The target was an antibiotic biosynthesis monooxygenase from Bacillota, possibly a single domain of the protein, and the starting design was an antibody Fv. All structures and binding effects described here were computed rather than measured, and may be mistaken.

Target sequence: MIKVIAKSIIKDGELEKVIDLYDELVQKTRQEDGCISYDLFQDINNENILTIVEQWESEEHLETHKKTVHFTRIVPQISDKRLNSEINILTKLK

Starting design: VH: EVQLQQSGPELVKPGASVKISCKTSGYTETNGYMYWVKQSLGKSLEWIGGNFTHNGLTTYKQFFKGKATLTVDKSSSTAYMELRSLTSEDSAVYYCARPIYTAEEEEVFWGQGTSVTVSS VL: DIVMTQSQKFMSTSVGDRVSVTCKSSQNVKKFVAWYQQKPGQSPKALIYSASYRASGVPDHFTGSGSGTDFTLTISNVQSADLAEYFCQQDYGNVYTFGGGTKLEIK

The predicted pose of the binder on its target:
Amino acid sequence: MIKVIAKSIIKDGELEKVIDLYDELVQKTRQEDGCISYDLFQDINNENILTIVEQWESEEHLETHKKTVHFTRIVPQISDKRLNSEINILTKLK
Amino acid sequence: EVQLQQSGPELVKPGASVKISCKTSGYTETNGYMYWVKQSLGKSLEWIGGNFTHNGLTTYKQFFKGKATLTVDKSSSTAYMELRSLTSEDSAVYYCARPIYTAEEEEVFWGQGTSVTVSS
Amino acid sequence: DIVMTQSQKFMSTSVGDRVSVTCKSSQNVKKFVAWYQQKPGQSPKALIYSASYRASGVPDHFTGSGSGTDFTLTISNVQSADLAEYFCQQDYGNVYTFGGGTKLEIK
Repeated sequence: MIKVIAKSIIKDGELEKVIDLYDELVQKTRQEDGCISYDLFQDINNENILTIVEQWESEEHLETHKKTVHFTRIVPQISDKRLNSEINILTKLK
Repeated sequence: EVQLQQSGPELVKPGASVKISCKTSGYTETNGYMYWVKQSLGKSLEWIGGNFTHNGLTTYKQFFKGKATLTVDKSSSTAYMELRSLTSEDSAVYYCARPIYTAEEEEVFWGQGTSVTVSS
Repeated sequence: DIVMTQSQKFMSTSVGDRVSVTCKSSQNVKKFVAWYQQKPGQSPKALIYSASYRASGVPDHFTGSGSGTDFTLTISNVQSADLAEYFCQQDYGNVYTFGGGTKLEIK
């Protein structure tokens, strides 16, 4: 069981387009096998900071996710609209 | 080959309940999303509701709340739909459907359908 | 709930023709529309997802288009095997809904 924290800083003026792109990505990812949760959050102090908090049954499920049609079609379009990103792939200690 | 196998036809009296099963074979993943569809004779497809197996979240079309109950047995990869308080308006073919997302492919697999006939 | 309307219940065509099946949603569903084919006595089969992407194994004479509220399934060079009923479906909301269906007859 792994947790993923994917933080993105979105370019000014691109926020609504990115949220629209996330509509499909979030919906389909939640339907994937091994997806325990997949939720989009917005920073309360900076609306251009978006974070996906994910939980997967295994690293294998996460690797399959990265190869899905919705991932490979949508994620590059979001990436073009980021200033910066950081991804942490985590295992639970406590 | 992925297949969704539904339980056989049901002939029942008004007021009874039925429980339809839908088992996934050729695909061993137990967590995902399954939904159910009603098709009355000569009518369109009606979405009943869906179930996310990983967290147990179930969403129903408002009309089917109280009529249908969706459950999943993860250990057997089998989804169930129970229909209660049956009337002649519940006579239909019922399908299960499962979207499956693989590398470079997206497909929705459908069961063969289960005919339910409610007659006095 | 989001209503999906297919204004034509029946369409008649000939082999080799081009036909367009239309679907209108009661509100903006962006590109969240799928098209299904149901042949007599069979389960529905997915043809198109996300308005315009063909599902695996679907012949390229099926083409989906549209966004927002107006959607079209185009069947070019119609073949006898295309005798079926065609349904649009939205999956934008938490509750999916289907259009009323369009039966394609081949003369």

Residues were numbered sequentially along each chain, not by an antibody scheme; those without a heavy-chain or light-chain label belong to the target. The light chain lay mainly along the helix bearing Asp20, Asp23, Glu24, Gln27 and Lys28. The heavy-chain CDR-H3 sat against Lys28, Gln31 and His70, while CDR-H1 and CDR-H2 covered the loop from Glu32 to Cys35 and nearby Ile36 and Glu57. Each variant was built from and compared with the reference, the best design up to that point.

With heavy-chain p.Tyr27Trp and light-chain p.Tyr49Asp + p.Gly93Lys, the binder was expected to bind about as tightly, and the reference was kept. Heavy-chain Trp27 preserved the tyrosine's hydrogen bond and packing with Asp33, and light-chain Lys93 made a backbone hydrogen bond to Gln27. Light-chain Asp49 gained a salt bridge to Lys28 but sat near Glu24, so attraction and repulsion may have cancelled.

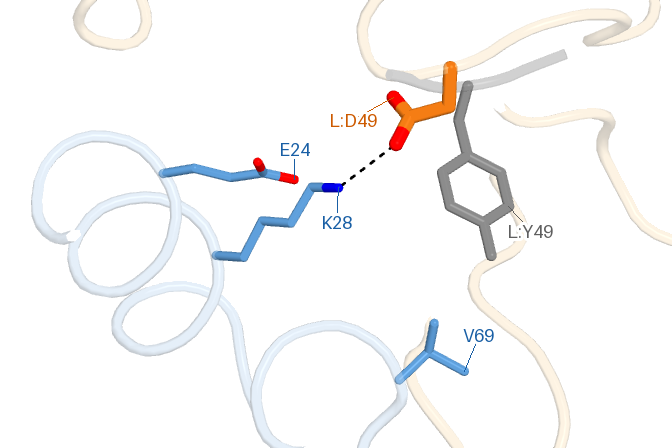
Light-chain p.Tyr49Asp beside Glu24, Lys28 and Val69, with the old side chain gray, the new one orange and target residues blue. These views use one predicted model apiece and draw its polar contacts as dashes; some don't hold up in repeat predictions, and the text doesn't count them.

With heavy-chain p.Glu29Phe + p.Asn31Arg and light-chain p.Tyr53Phe applied, predicted binding was greatly reduced. No reliable pose emerged. The swaps removed the heavy-chain side chains that had hydrogen-bonded to His61 and Glu57, and altered the light-chain ring lying against Arg73; their effects could not be separated.

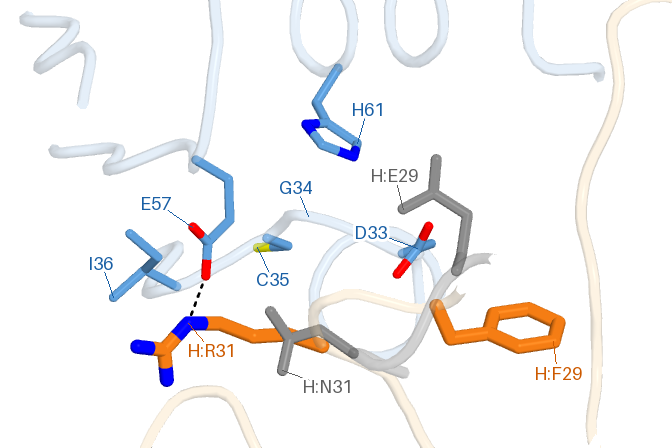
Heavy-chain p.Asn31Arg + p.Glu29Phe near Asp33, Glu57 and His61.

Light-chain p.Phe32Leu probably made a far worse binder, by prediction, and left the docking uncertain. The phenylalanine had rested across Asp23, Glu24 and Gln27. Leucine is also hydrophobic, so this lone swap suggested that the helix needed the broad, flat ring.

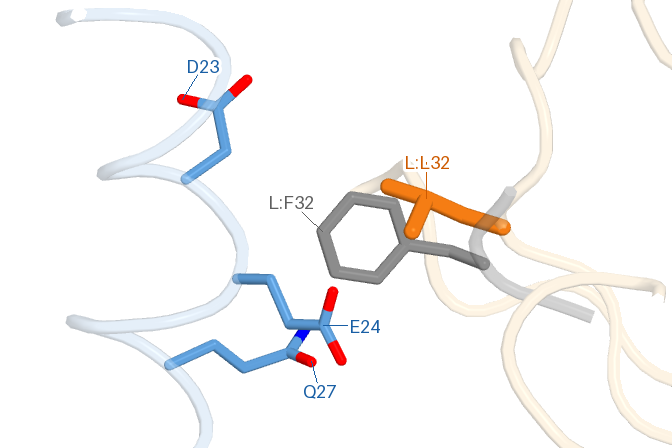
Light-chain p.Phe32Leu with Asp23, Glu24 and Gln27, overlaid on the earlier pose.

With heavy-chain p.Asn31Phe + p.His54Ser and light-chain p.Tyr53Ala, the binder was expected to bind much less tightly. It could not be placed with confidence. Shortening two side chains presumably sacrificed packing on Ile36 and Arg73, while phenylalanine could not replace the asparagine's hydrogen bond to Glu57.

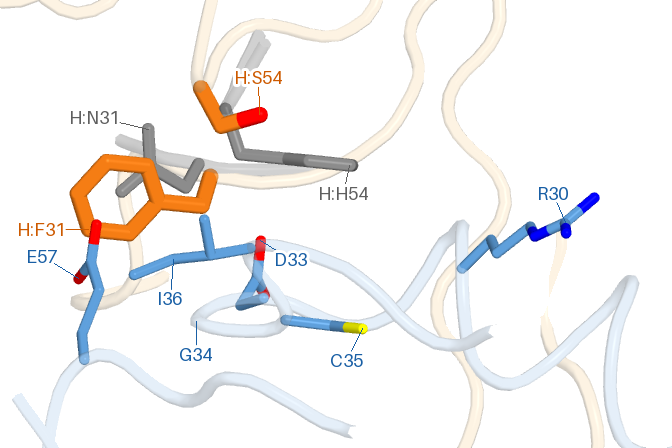
Heavy-chain p.Asn31Phe + p.His54Ser near Ile36 and Glu57, overlaid on the earlier pose.

With heavy-chain p.Phe52Tyr + p.Glu106Arg and light-chain p.Tyr92Arg applied, modelled binding fell sharply. The pose was again unresolved. Heavy-chain Glu106 had formed a salt bridge with Lys28, making charge reversal a plausible cause, although the heavy-chain ring against Arg30 and Gln31 and a peripheral light-chain tyrosine changed too.

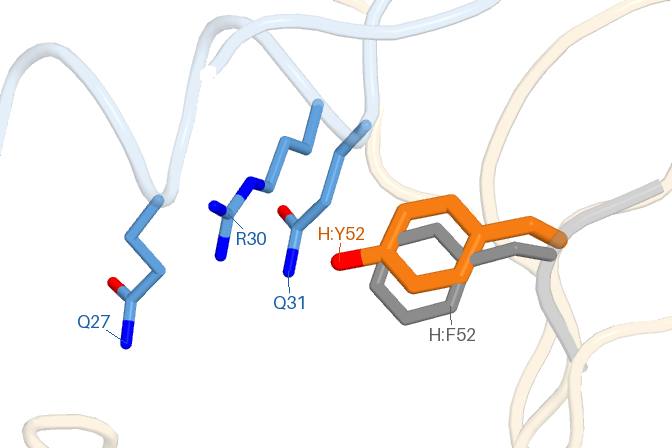
Heavy-chain p.Phe52Tyr with Gln27, Arg30 and Gln31, overlaid on the earlier pose.

Heavy-chain p.Tyr101Met and light-chain p.Phe32Gln together gave what was predicted to be a worse binder, with no dependable pose. Heavy-chain Tyr101 had packed among Lys28, Gln31, Glu32 and His70 and hydrogen-bonded to Gln31. Replacing two central rings with flexible chains probably cost both contact area and rigidity.

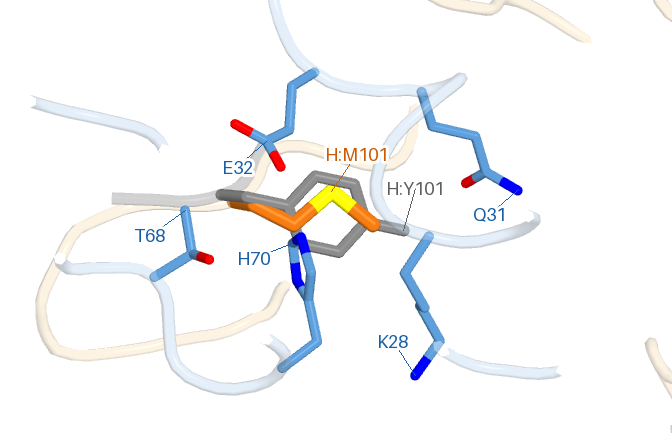
Heavy-chain p.Tyr101Met among Lys28, Gln31, Glu32 and His70.

With heavy-chain p.Tyr27Phe and light-chain p.Tyr49Phe + p.Tyr92Glu, the binder was expected to bind less tightly. Heavy-chain Phe27 still touched Asp33 but lacked the hydrogen-bonding hydroxyl, and light-chain Phe49 only grazed Lys28. Light-chain Glu92 made no lasting contact, and its charge may have been unwelcome near an acidic helix. Light-chain Lys30 also lost its salt bridge to Asp20.

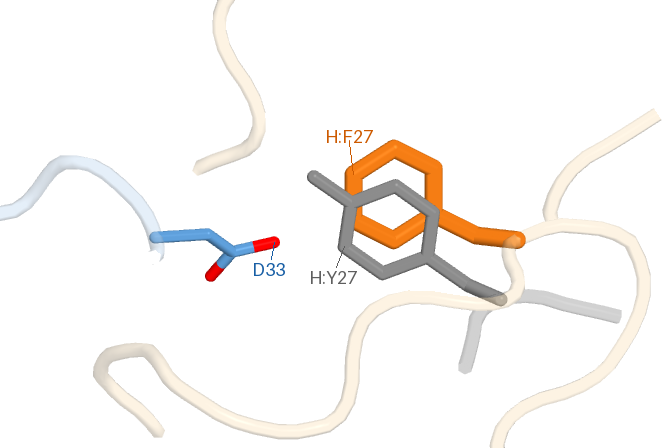
Heavy-chain p.Tyr27Phe beside Asp33.

With heavy-chain p.Glu29Thr + p.His54Trp applied, predicted binding was roughly maintained, and the reference stood. The threonine hydrogen-bonded to Asp33 and removed a negative charge near Glu57, while the tryptophan extended packing from Ile36 to Cys35 and Glu57. Heavy-chain Tyr27 and Arg98, however, lost their polar bonds to Asp33, perhaps offsetting these gains.

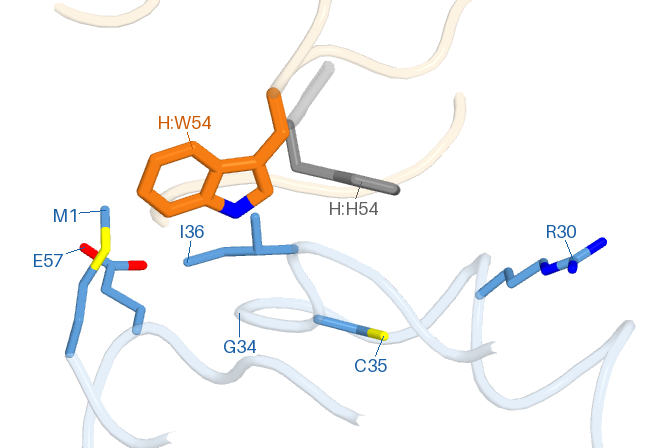
Heavy-chain p.His54Trp beside Cys35, Ile36 and Glu57.

Heavy-chain p.His54Asn + p.Glu105Ser yielded a probably better binder in the predictions, and this became the reference. Where histidine had simply leaned on Ile36, asparagine hydrogen-bonded to the backbone of Glu32 and Cys35 and packed from Gly34 to Ile36. Its small amide seemed well matched to exposed loop backbone. Heavy-chain Asn55 and Thr102 also gained hydrogen bonds to the backbone of Ile36 and Val69, respectively. The serine, like the glutamate, only brushed Val69, though shedding an acid may have helped.

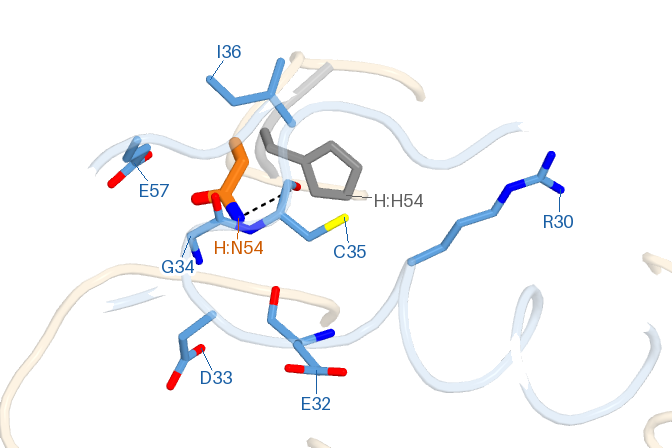
Heavy-chain p.His54Asn beside the stretch from Glu32 to Ile36.

With heavy-chain p.Phe52Leu + p.Asn55Asp + p.Pro99Tyr, the binder was expected to bind less tightly. All three contacts loosened: leucine scarcely reached Arg30 and Gln31, tyrosine lost the proline's packing on Gln31, and aspartate lost the hydrogen bond to the Ile36 backbone, possibly because it lacks the amide donor.

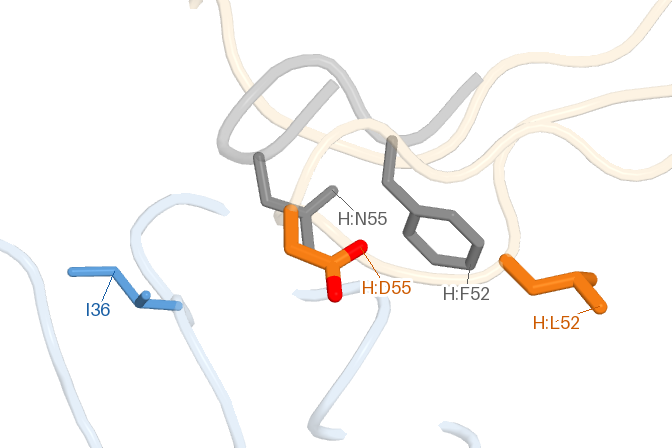
Heavy-chain p.Phe52Leu + p.Asn55Asp with Ile36, the old binder overlaid on the new pose.

With heavy-chain p.Tyr33Ser + p.Thr102Phe and light-chain p.Lys30Tyr applied, modelled binding was reduced. Heavy-chain Ser33 added a hydrogen bond to Gln31, but heavy-chain Phe102 lost the backbone bond to Val69. Light-chain Tyr30 exchanged salt bridges with Asp20 and Asp23 for a hydrogen bond and packing on Asp20 alone, probably a poor trade on this acidic patch.

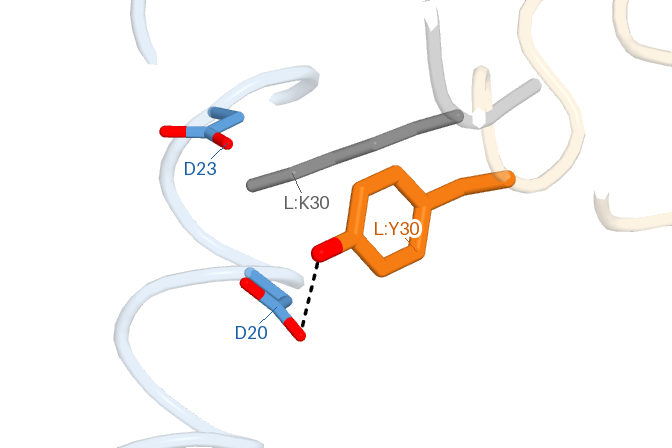
Light-chain p.Lys30Tyr beside Asp20 and Asp23.

Heavy-chain p.Glu29Lys + p.Thr30Pro + p.Leu57Lys was predicted to be a better binder and became the reference. Heavy-chain Lys29 packed on Asp33, which the glutamate had by then only grazed, and heavy-chain Asn31 gained a backbone hydrogen bond to it, while heavy-chain Tyr27 lost its contacts there. The proline hardly touched the target, and heavy-chain Lys57 made no steady contact. Added positive charge facing an acidic target, or a stiffer CDR-H1, could have explained the gain.

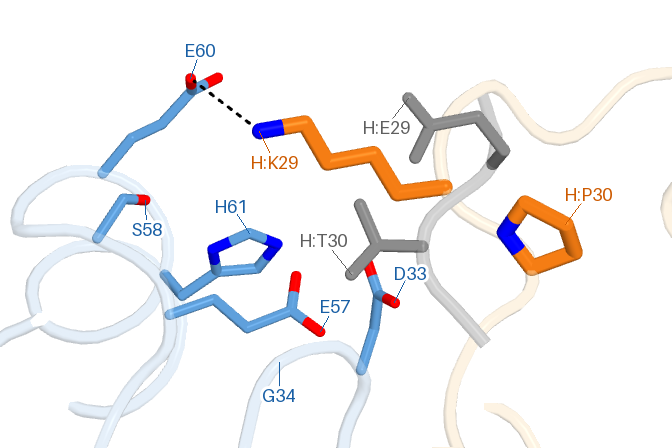
Heavy-chain p.Glu29Lys + p.Thr30Pro near Asp33, Glu57 and Glu60.

With heavy-chain p.Asn54Asp + p.Ser105Gly, the binder was expected to bind far less tightly. Aspartate lost the asparagine's bonds to the backbone of Glu32 and Cys35, whereas glycine remained as marginal at Val69 as serine. The likelier cause was therefore the carboxylate, which resembles the amide in shape but cannot donate hydrogen bonds and lay near Glu57.

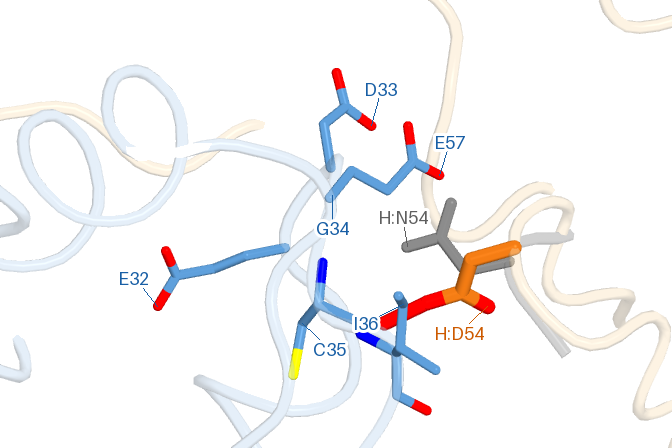
Heavy-chain p.Asn54Asp near Glu32, Cys35 and Glu57.

With heavy-chain p.Gly32Thr applied, predicted binding was severely reduced. Threonine added packing on Glu32 and Asp33 and a hydrogen bond to the Glu32 backbone. Yet heavy-chain Asn54 lost its own bond to that backbone, and heavy-chain Asn31 its bond to Asp33. Glycine had apparently left the room its neighbours needed.

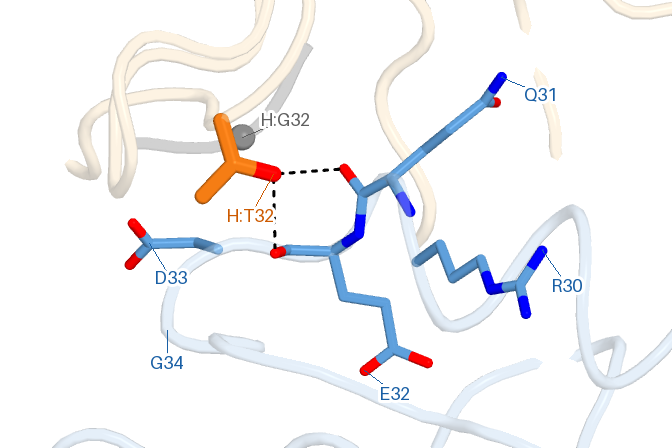
Heavy-chain p.Gly32Thr beside Gln31, Glu32 and Asp33.

Heavy-chain p.Tyr101Trp and light-chain p.Phe32Tyr + p.Tyr92Gly made what was computed to be a far worse binder, without a credible pose. The rings against Gln31 and Gln27 both remained aromatic but grew, perhaps beyond the space available. The light-chain glycine also removed a lightly contacting ring, so no single cause was established.

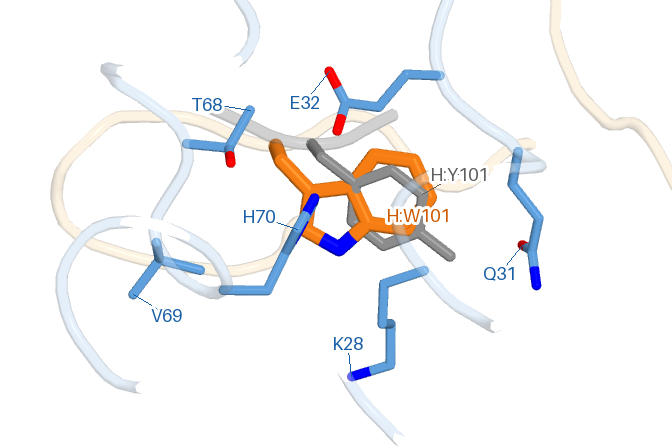
Heavy-chain p.Tyr101Trp among Lys28, Gln31 and His70.

With heavy-chain p.Asn54Glu + p.Asn55Thr, the binder was expected to bind much less tightly. No convincing placement was found. Both amides that had bonded to the backbone between Glu32 and Ile36 were gone, and glutamate, like aspartate before it, probably suited this acidic neighbourhood poorly.

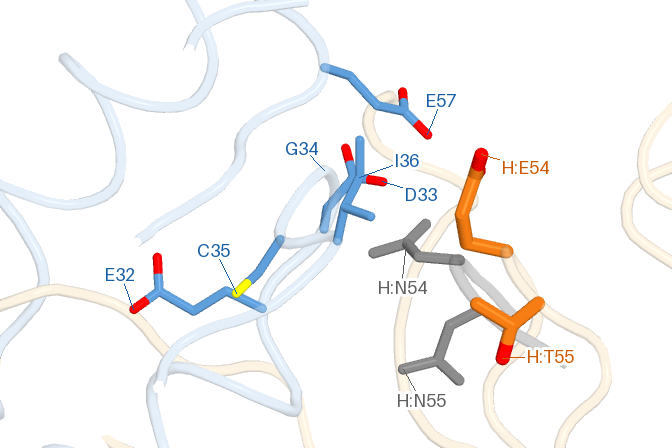
Heavy-chain p.Asn54Glu + p.Asn55Thr near Glu32, Ile36 and Glu57, overlaid on the earlier pose.

With heavy-chain p.Asn31Gly applied, predicted binding was enhanced, and the variant became the reference. The backbone hydrogen bond to Asp33 persisted, so the contacts did not explain the gain. Glycine may have eased the loop's conformation, consistent with the poor showing of variants carrying arginine or phenylalanine there.

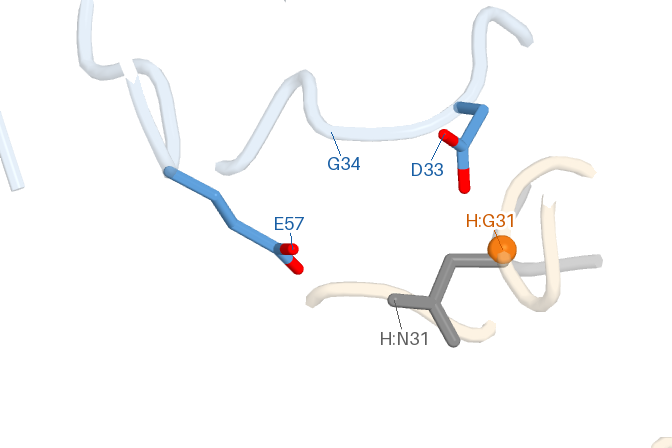
Heavy-chain p.Asn31Gly near Asp33, Gly34 and Glu57.

This was the best design overall, confidently posed and predicted to bind far better than the start. It carried heavy-chain p.Glu29Lys + p.Thr30Pro + p.Asn31Gly + p.His54Asn + p.Leu57Lys + p.Glu105Ser, with the light chain unchanged.

Final design: VH: EVQLQQSGPELVKPGASVKISCKTSGYTKPGGYMYWVKQSLGKSLEWIGGNFTNNGKTTYKQFFKGKATLTVDKSSSTAYMELRSLTSEDSAVYYCARPIYTAESEEVFWGQGTSVTVSS VL: DIVMTQSQKFMSTSVGDRVSVTCKSSQNVKKFVAWYQQKPGQSPKALIYSASYRASGVPDHFTGSGSGTDFTLTISNVQSADLAEYFCQQDYGNVYTFGGGTKLEIK

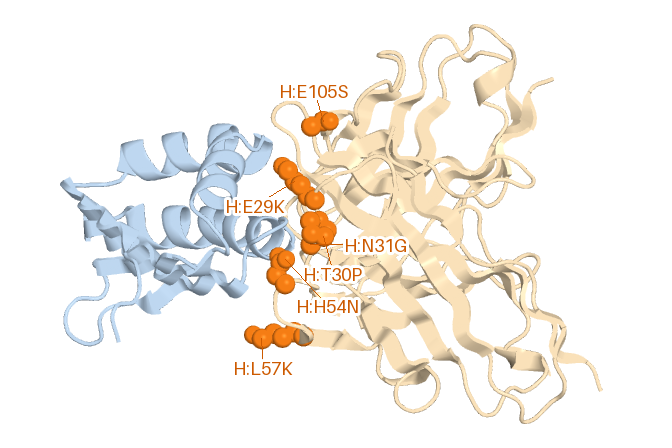
The final complex, with the target pale blue, the binder pale orange and side chains differing from the start as orange spheres.

The predictions favored a close approach to the target's backbone from Glu32 to Ile36, using glycines at heavy-chain 31 and 32 and neutral amides at heavy-chain 54 and 55. They favored retaining light-chain Phe32 across Asp23, Glu24 and Gln27, heavy-chain Tyr101 among Lys28, Gln31 and His70, and heavy-chain Phe52 on Arg30. Favored charges complemented the local surface: light-chain Lys30 met Asp20 and Asp23, heavy-chain Lys29 lay on Asp33, heavy-chain framework Lys74 paired with Glu57, and heavy-chain Glu106 with Lys28. The predictions disfavored acids at heavy-chain 54 and 55, bulk at heavy-chain 31 and 32, and replacement of the central rings, although only the preferences at light-chain 32 and heavy-chain 31 and 32 rested on single swaps.